The target is an ABM domain-containing protein from Leeia.

Target sequence: MSAHLLIHFNAQAEHYPALLQLLTEASQTLPGQGGCAHFQLFRSLEHPHALTVLEQWQSREDHAAHFARLEASGGWAHVQSLLAAAPQVHWLQVA

Starting minibinder sequence: SPEQERDFERMERSMPRPIRGSARRLFETLRRDGYSSATIERLLRGFVPFLEFLFADEIEAARARAAAN

Here is the predicted structure of the unmutated complex.
């Protein structure tokens, strides 16, 4: 079942450019592999250092496998080290 | 700076080829934004595992090609 994931990130001010670049690389790399269909990055017009990602996955299971690999690689810990707060995560389906 | 460029190039040579472009892009962004050499190095060192994750299939393919030669 296709699933959409919305994530709100709030970077530490010092680390915002690094997080922006990291998510940019992900948005250019992940679509088409591992069940990722879309990965769209948004800058906030309202909150400096906020970044939002809207992802579309072929299934929740594909995303779970992706996230497990990301965690095992240490990549998620690195993302977390750039943040001022825990990201807000919302799973969505098309209405 | 020329010193930042030499330091990056040294780090770049130890990276798998498929991630070097992305690492270069981060380096250029941080340098353009005026980050210190110490901060750039620290952020790049944390970024490399993320890039290795993103490009894992390409790294594996490159390794397979090298072994075949």
């Amino acid at each position: 079942m296709s699933a959409h994931l919305l994530i709100h990130f709030n970077a530490q001010a010092e680390h915002y450019p690094a997080l922006l670049q990291l998510l940019t690389e992900a948005s250019q790399t992940l679509p088409g592999q591992g069940g990722c269909a879309h990965f769209q990055l948004f800058r906030s017009l309202e909150h400096p250092h906020a970044l939002t990602v809207l992802e579309q996955w072929q299934s929740r299971e594909d995303h779970a496998a992706h996230f497990a690999r990301l965690e095992a690689s240490g990549g998620w810990a690195h993302v977390q080290s750039l943040l001022a707060a825990a990201p807000q995560v919302h799973w969505l389906q098309v209405a | 700076s020329p010193e930042q460029e030499r330091d990056f190039e040294r780090m770049e040579r130890s990276m798998p080829r498929p991630i070097r472009g992305s690492a270069r892009r981060l380096f250029e962004t941080l340098r353009r934004d005026g980050y210190s050499s110490a901060t750039i190095e620290r952020l790049l060192r944390g970024f490399v595992p993320f890039l290795e994750f993103l490009f894992a299939d390409e790294i594996e393919a490159a390794r397979a090609r090298a072994a075949a030669n």

Every structure and outcome here is a computer prediction, with nothing measured in a lab.

## Trial 1

Problem: Is binding tighter or looser with serine in place of the binder's Asp33 and tyrosine in place of Phe47?

Solution: Tighter than the start, by prediction, and this design becomes the baseline. Tyr47 keeps the old ring's contact with target Leu22 but leaves Gln21, while Ser33, like the aspartate, only grazes target Pro17. The binder's Thr29 and Leu30 gain packing against target Pro17 and Ala18, though its Phe50 and Phe53 lose some of theirs. This trial alone cannot credit either mutation.

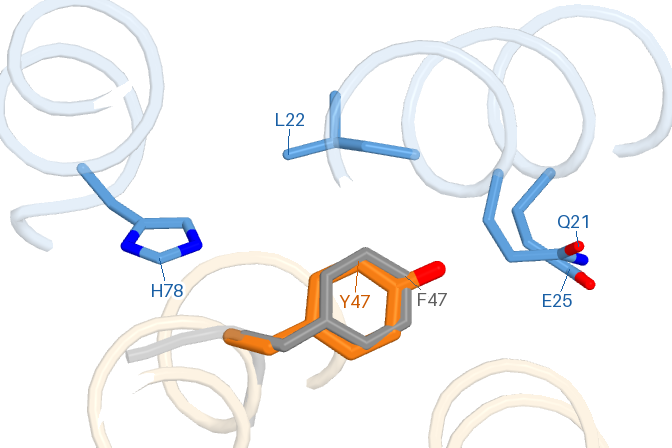
Tyrosine (orange) in place of binder Phe47 (gray), with target Gln21, Leu22, Glu25 and His78 in blue. Each close-up shows one of several predicted models, with close polar atoms joined by dashes; the text counts only contacts that most of the models share.

## Trial 2

Problem: Does binding survive intact with tyrosine in place of the binder's Thr29 and asparagine in place of Gly46?

Solution: No, it is predicted to weaken greatly, and the baseline stays. Tyr29 reaches target Leu20 as well as Pro17 but gives up threonine's hydrogen bond to Gln21. Asn46 adds packing and a backbone hydrogen bond with target His78, which glycine hardly met. These gains do not explain the decline; the larger side chains may fit poorly.

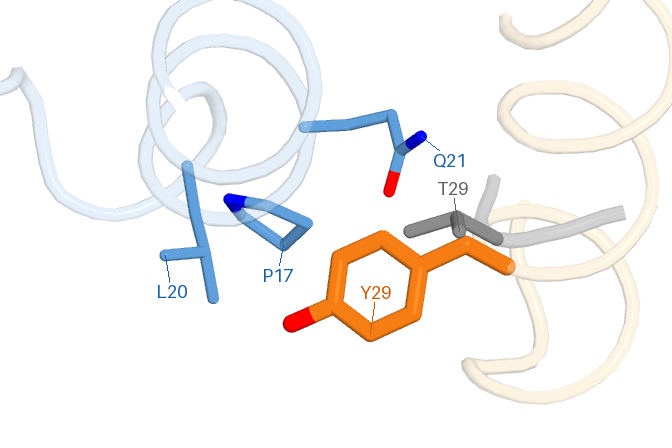
Tyrosine in place of binder Thr29, with target Pro17, Leu20 and Gln21.

## Trial 3

Problem: Were the binder to carry valine in place of Leu26 and leucine in place of Phe50, how would it fare?

Solution: Likely far worse than the baseline, so both are dropped. In helix 2, Val26 holds target Gln21 but loses Ala18. In helix 3, Leu50 keeps target Leu22 and Gly75 but falls short of Leu70 and Val79. Both smaller side chains probably leave hydrophobic surface uncovered.

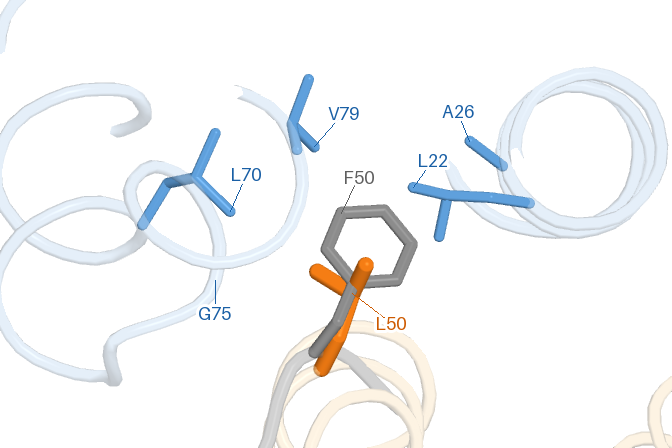
Leucine in place of binder Phe50, with target Leu22, Ala26, Leu70, Gly75 and Val79.

## Trial 4

Problem: If the binder adopted arginine in place of Ser22 and glutamate in place of Arg42, would they be worth keeping?

Solution: Yes, predicted binding improves, and both join the baseline. Where serine makes a hydrogen bond to target Glu25, Arg22 forms a salt bridge, and it adds a backbone hydrogen bond with target Gln21. Binder Leu43 regains target Ala18, while binder Thr29 and Leu30 lose contacts. Position 42 has no stable partner just before or after this change, so the new charge pair is the likelier cause, though it is not tested alone.

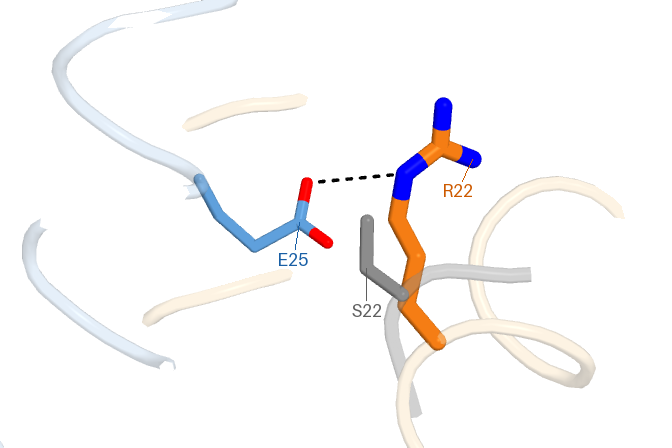
Arginine in place of binder Ser22, with target Glu25.

## Trial 5

Problem: Is binding tighter or looser with tyrosine in place of the binder's Phe50 and tryptophan in place of Leu54?

Solution: Much looser, the prediction says, and neither is kept. In the baseline, Phe50 lies against target Leu22, Leu70 and Gly75, and Leu54 against target Glu25, Ala26 and Leu30. The mutant cannot be placed reliably, so its contacts are unknown. This largely nonpolar patch may have no room for a hydroxyl or a bulky indole.

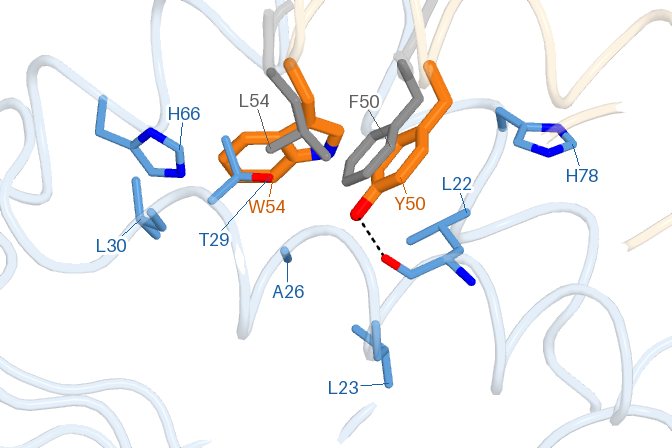
Tyrosine and tryptophan in place of binder Phe50 and Leu54, with target residues including Leu22, Ala26 and Leu30.

## Trial 6

Problem: Does binding hold up with tyrosine in place of the binder's Arg25 and lysine in place of Leu26?

Solution: No, modelled binding falls sharply, and the baseline stands. Tyrosine cannot reproduce arginine's salt bridge to target Glu25, and lysine brings a charge where leucine rests on target Ala18 and Gln21. Either could be costly, but no dependable arrangement of the complex emerges to show which.

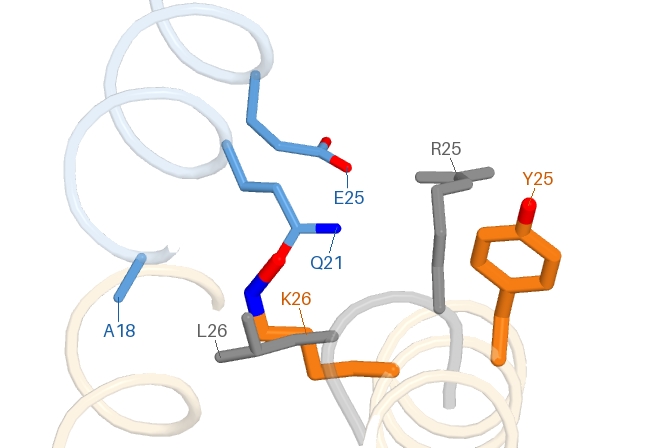
Tyrosine and lysine in place of binder Arg25 and Leu26, with target Ala18, Gln21 and Glu25.

## Trial 7

Problem: How would the binder fare with histidine in place of Pro49 and tyrosine in place of Phe53?

Solution: Likely worse than the baseline, which is retained. Proline only brushes target Ser73, and His49 does little more along Ser73 to Gly75. Tyr53 stays against target His66, Arg69 and Leu70, gaining a hydrogen bond to His66 but losing Ser73. With other contacts gained elsewhere, the cause of the decline is unclear.

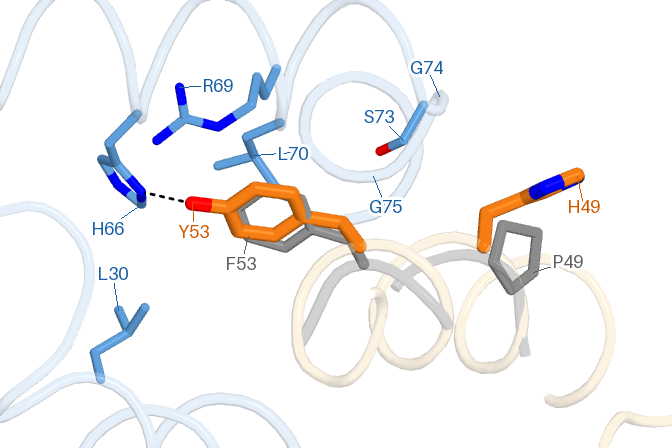
Histidine and tyrosine in place of binder Pro49 and Phe53, with target residues including His66, Arg69, Leu70 and Ser73.

## Trial 8

Problem: Would methionine in place of the binder's Arg22 and isoleucine in place of Leu43 be worth keeping?

Solution: No, computed binding declines steeply. Methionine is long but uncharged, so it cannot pair with target Glu25 as arginine does. Isoleucine branches nearer the backbone than leucine and may sit less well on target His15 and Ala18. Both ideas are inferences, as the mutant's position on the target is uncertain.

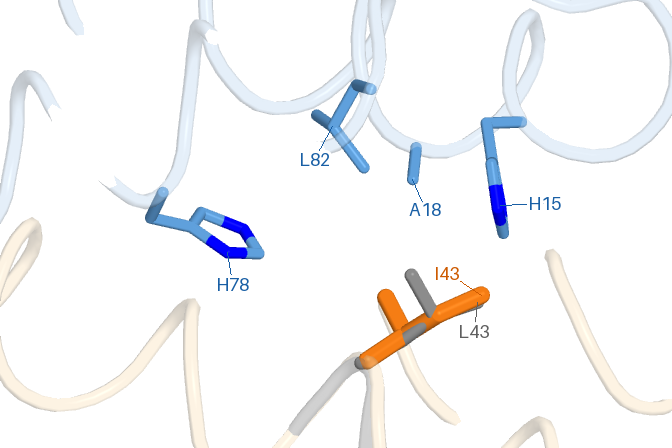
Isoleucine in place of binder Leu43, with target His15, Ala18, His78 and Leu82.

## Trial 9

Problem: Is binding tighter or looser with valine in place of the binder's Arg25 and leucine in place of Phe50?

Solution: It is expected to be far looser, leaving the baseline unchanged. No trustworthy complex results, but valine cannot supply Arg25's salt bridge to target Glu25. Leucine at position 50 may again miss target Leu70, which the phenylalanine ring reaches, as happens in trial 3.

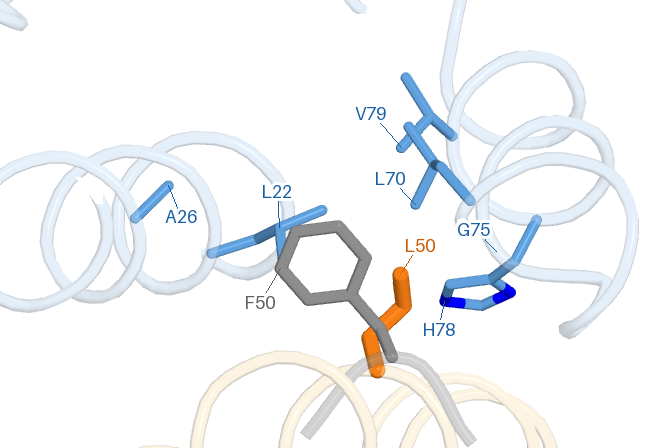
Leucine in place of binder Phe50, with target residues including Leu22, Leu70 and Gly75.

## Trial 10

Problem: Does binding survive intact with tyrosine in place of the binder's Leu26 and phenylalanine in place of Tyr47?

Solution: No, it weakens in the prediction, and both are set aside. Tyr26 covers target Ala18 and Gln21 as leucine does, while Phe47 keeps target Leu22 and adds Glu25. Nearby hydrogen bonds rearrange, and binder Phe53 leaves target Ser73. The contacts offer no clear explanation.

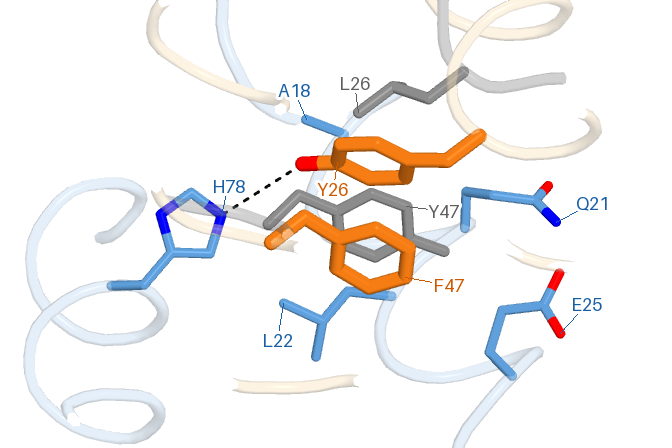
Tyrosine and phenylalanine in place of binder Leu26 and Tyr47, with target Ala18, Gln21, Leu22, Glu25 and His78.

## Trial 11

Problem: Were the binder to carry phenylalanine in place of Tyr35 and alanine in place of Gly46, how would it fare?

Solution: Likely much worse, so the baseline holds. Tyr35, in a loop, rests on target Glu14 and hydrogen bonds to its backbone, and phenylalanine lacks the hydroxyl for such a bond. Alanine adds a methyl where glycine skims target His78. A lost anchor or crowding could be responsible, but the binder's placement is too doubtful to tell.

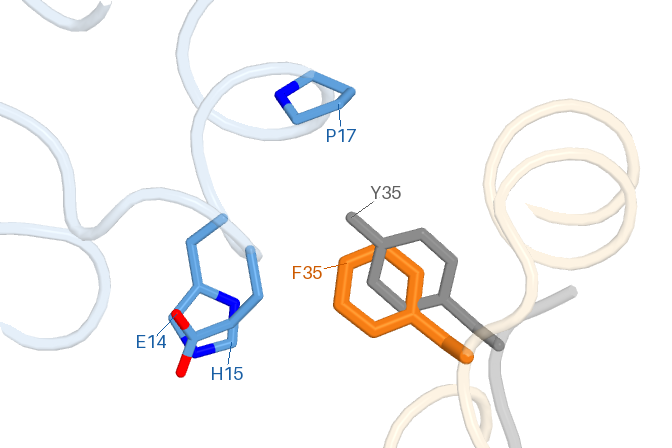
Phenylalanine in place of binder Tyr35, with target Glu14, His15 and Pro17.

## Trial 12

Problem: If the binder adopted glutamate in place of Leu26 and phenylalanine in place of Tyr35, should they stay?

Solution: No, predicted binding drops a long way. Glu26 scarcely meets target Ala18 and Gln21, where leucine fits closely. Phe35 lies against target Glu14 and His15 but loses the hydrogen bond to the Glu14 backbone. Together with trial 11, this suggests that the hydroxyl matters, although a second mutation accompanies its removal each time.

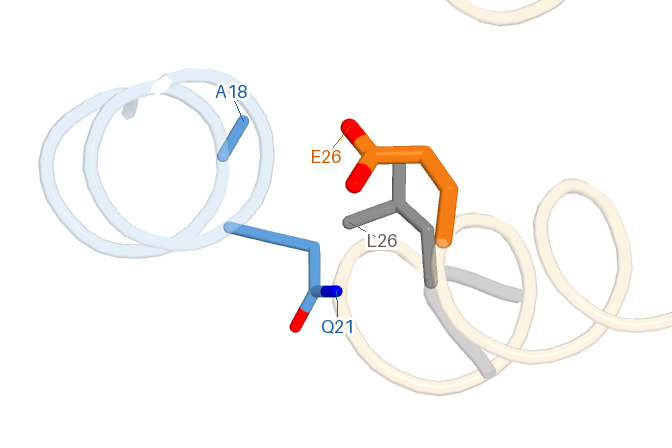
Glutamate in place of binder Leu26, with target Ala18 and Gln21.

## Trial 13

Problem: Is binding tighter or looser with asparagine in place of the binder's Asp7 and phenylalanine in place of Tyr47?

Solution: Looser, as modelled, and neither is carried forward. Position 7, in helix 1, makes no lasting contact with the target in either form, which points to position 47 and agrees with trial 1. Yet Phe47 keeps target Leu22 and adds Gln21, so the contacts do not reveal why tyrosine seems preferable.

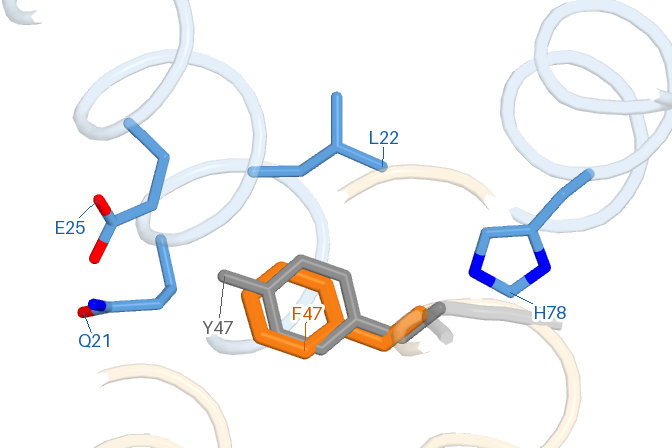
Phenylalanine in place of binder Tyr47, with target Gln21, Leu22, Glu25 and His78.

## Trial 14

Problem: Does binding hold up with phenylalanine in place of the binder's Leu51 and tyrosine in place of Phe55?

Solution: No, it is computed to weaken severely, and the baseline remains. Before the change, Leu51 only grazes target Glu25, and Phe55 leans on target Thr29. Afterward, the binder has no reliable placement. Extra bulk at position 51 or a hydroxyl at 55 may disturb the seating of helix 3.

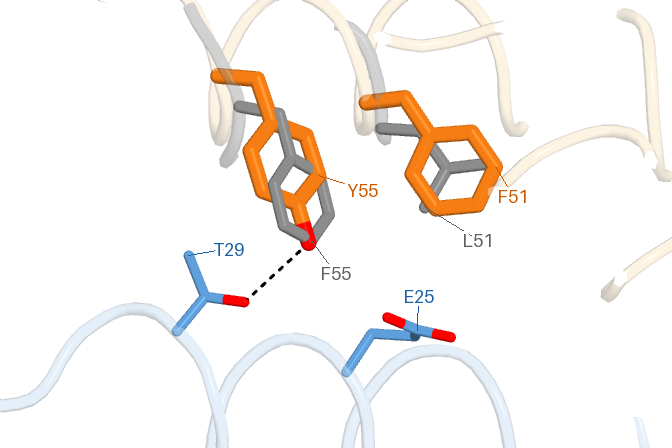
Phenylalanine and tyrosine in place of binder Leu51 and Phe55, with target Glu25 and Thr29.

## Trial 15

Problem: How would the binder fare with glutamate in place of Arg25 and phenylalanine in place of Tyr47?

Solution: Likely far worse than the baseline, so both are discarded. The new glutamate still touches target Gln21, but it puts a negative charge beside the target's own Glu25, where arginine forms a salt bridge. Phe47 meets target Gln21 and Leu22 as in trial 13. The milder decline there suggests that the charge reversal does additional harm.

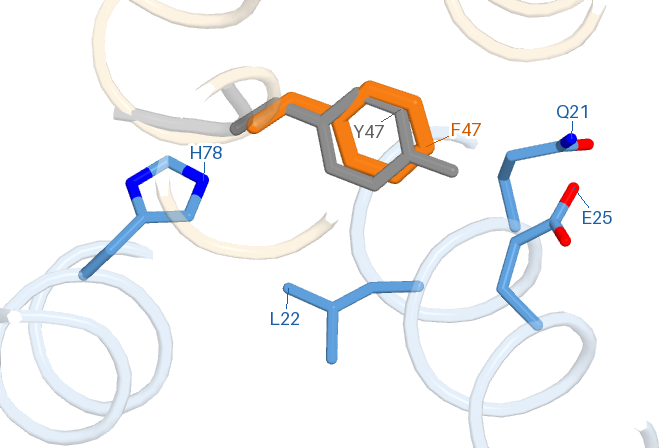
Phenylalanine in place of binder Tyr47, with target Gln21, Leu22, Glu25 and His78.

## Trial 16

Problem: Would alanine in place of the binder's Arg25 and glutamine in place of Leu26 be worth keeping?

Solution: No, binding is expected to decline. Ala25 forfeits the salt bridge to target Glu25 and hardly reaches Gln21, while Gln26 keeps target Gln21 but loses Ala18. Binder Thr29 regains its hydrogen bond to target Gln21, which may soften the loss.

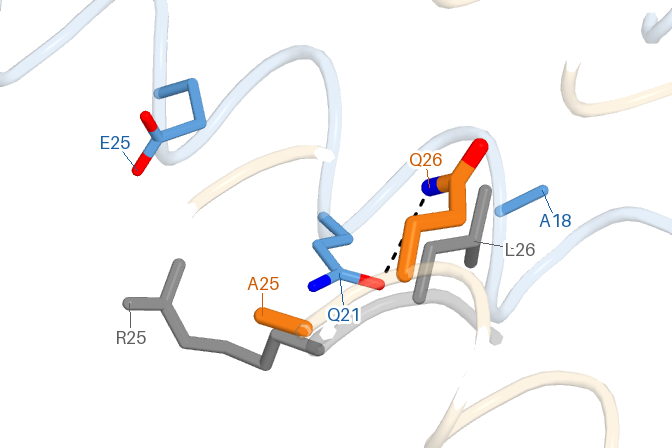
Alanine and glutamine in place of binder Arg25 and Leu26, with target Ala18, Gln21 and Glu25.

## Trial 17

Problem: Is binding tighter or looser with isoleucine in place of the binder's Leu43 and phenylalanine in place of Leu51?

Solution: Far looser, by prediction, and neither is adopted. Leu43 sits on target His15 and Ala18, and Leu51 just reaches target Glu25, but their replacements cannot be located with confidence. Each also appears in another steep decline (trials 8 and 14), suggesting that shape matters here without singling out either mutation.

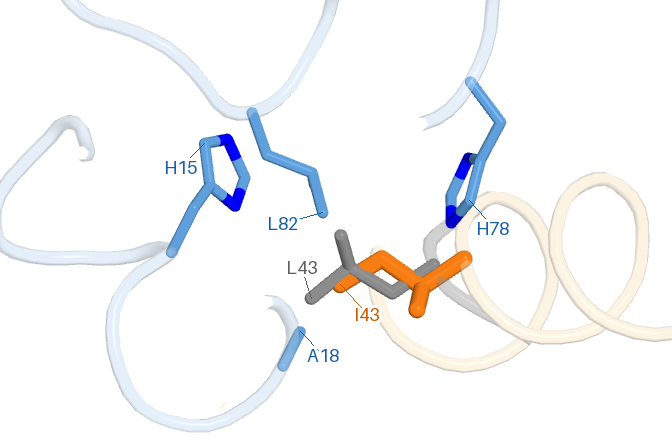
Isoleucine in place of binder Leu43, with target His15, Ala18, His78 and Leu82.

## What this target wants

The best design comes from trial 4 and is predicted to bind far better than the start. It carries arginine in place of Ser22, serine in place of Asp33, glutamate in place of Arg42 and tyrosine in place of Phe47.

Final sequence: SPEQERDFERMERSMPRPIRGRARRLFETLRRSGYSSATIEELLRGYVPFLEFLFADEIEAARARAAAN

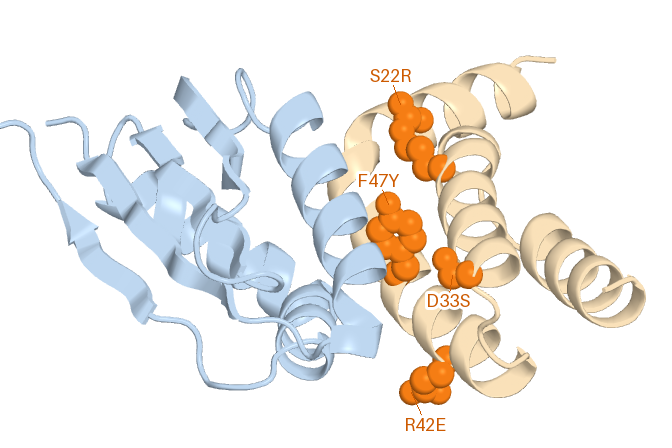
The whole final complex, with the target pale blue, the binder pale orange and side chains that differ from the start as orange spheres.

Because mutations come in pairs, preferences at single positions are inferred. On the binder's helix 2, the predictions favor arginines at 22 and 25 to pair with target Glu25, and leucine at 26 against target Ala18 and Gln21. In the loop, they favor Tyr35, which hydrogen bonds to the backbone of target Glu14.

Along helix 3, they favor a closely fitted, mostly nonpolar face. Binder Leu43 covers target His15 and Ala18, and binder Tyr47 and Phe50 share target Leu22. Binder Phe50 and Phe53 meet target Leu70, while binder Leu54 and Phe55 cover target Ala26, Thr29 and Leu30.

Designs fare worse in the predictions when they remove either positive charge, put an acid beside target Glu25, or replace the binder's Leu26. The same holds for removing hydroxyls at binder positions 35 and 47, adding them at 50, 53 or 55, shrinking 50, changing the branching at 43, or enlarging 46, 51 or 54, even where new contacts appear.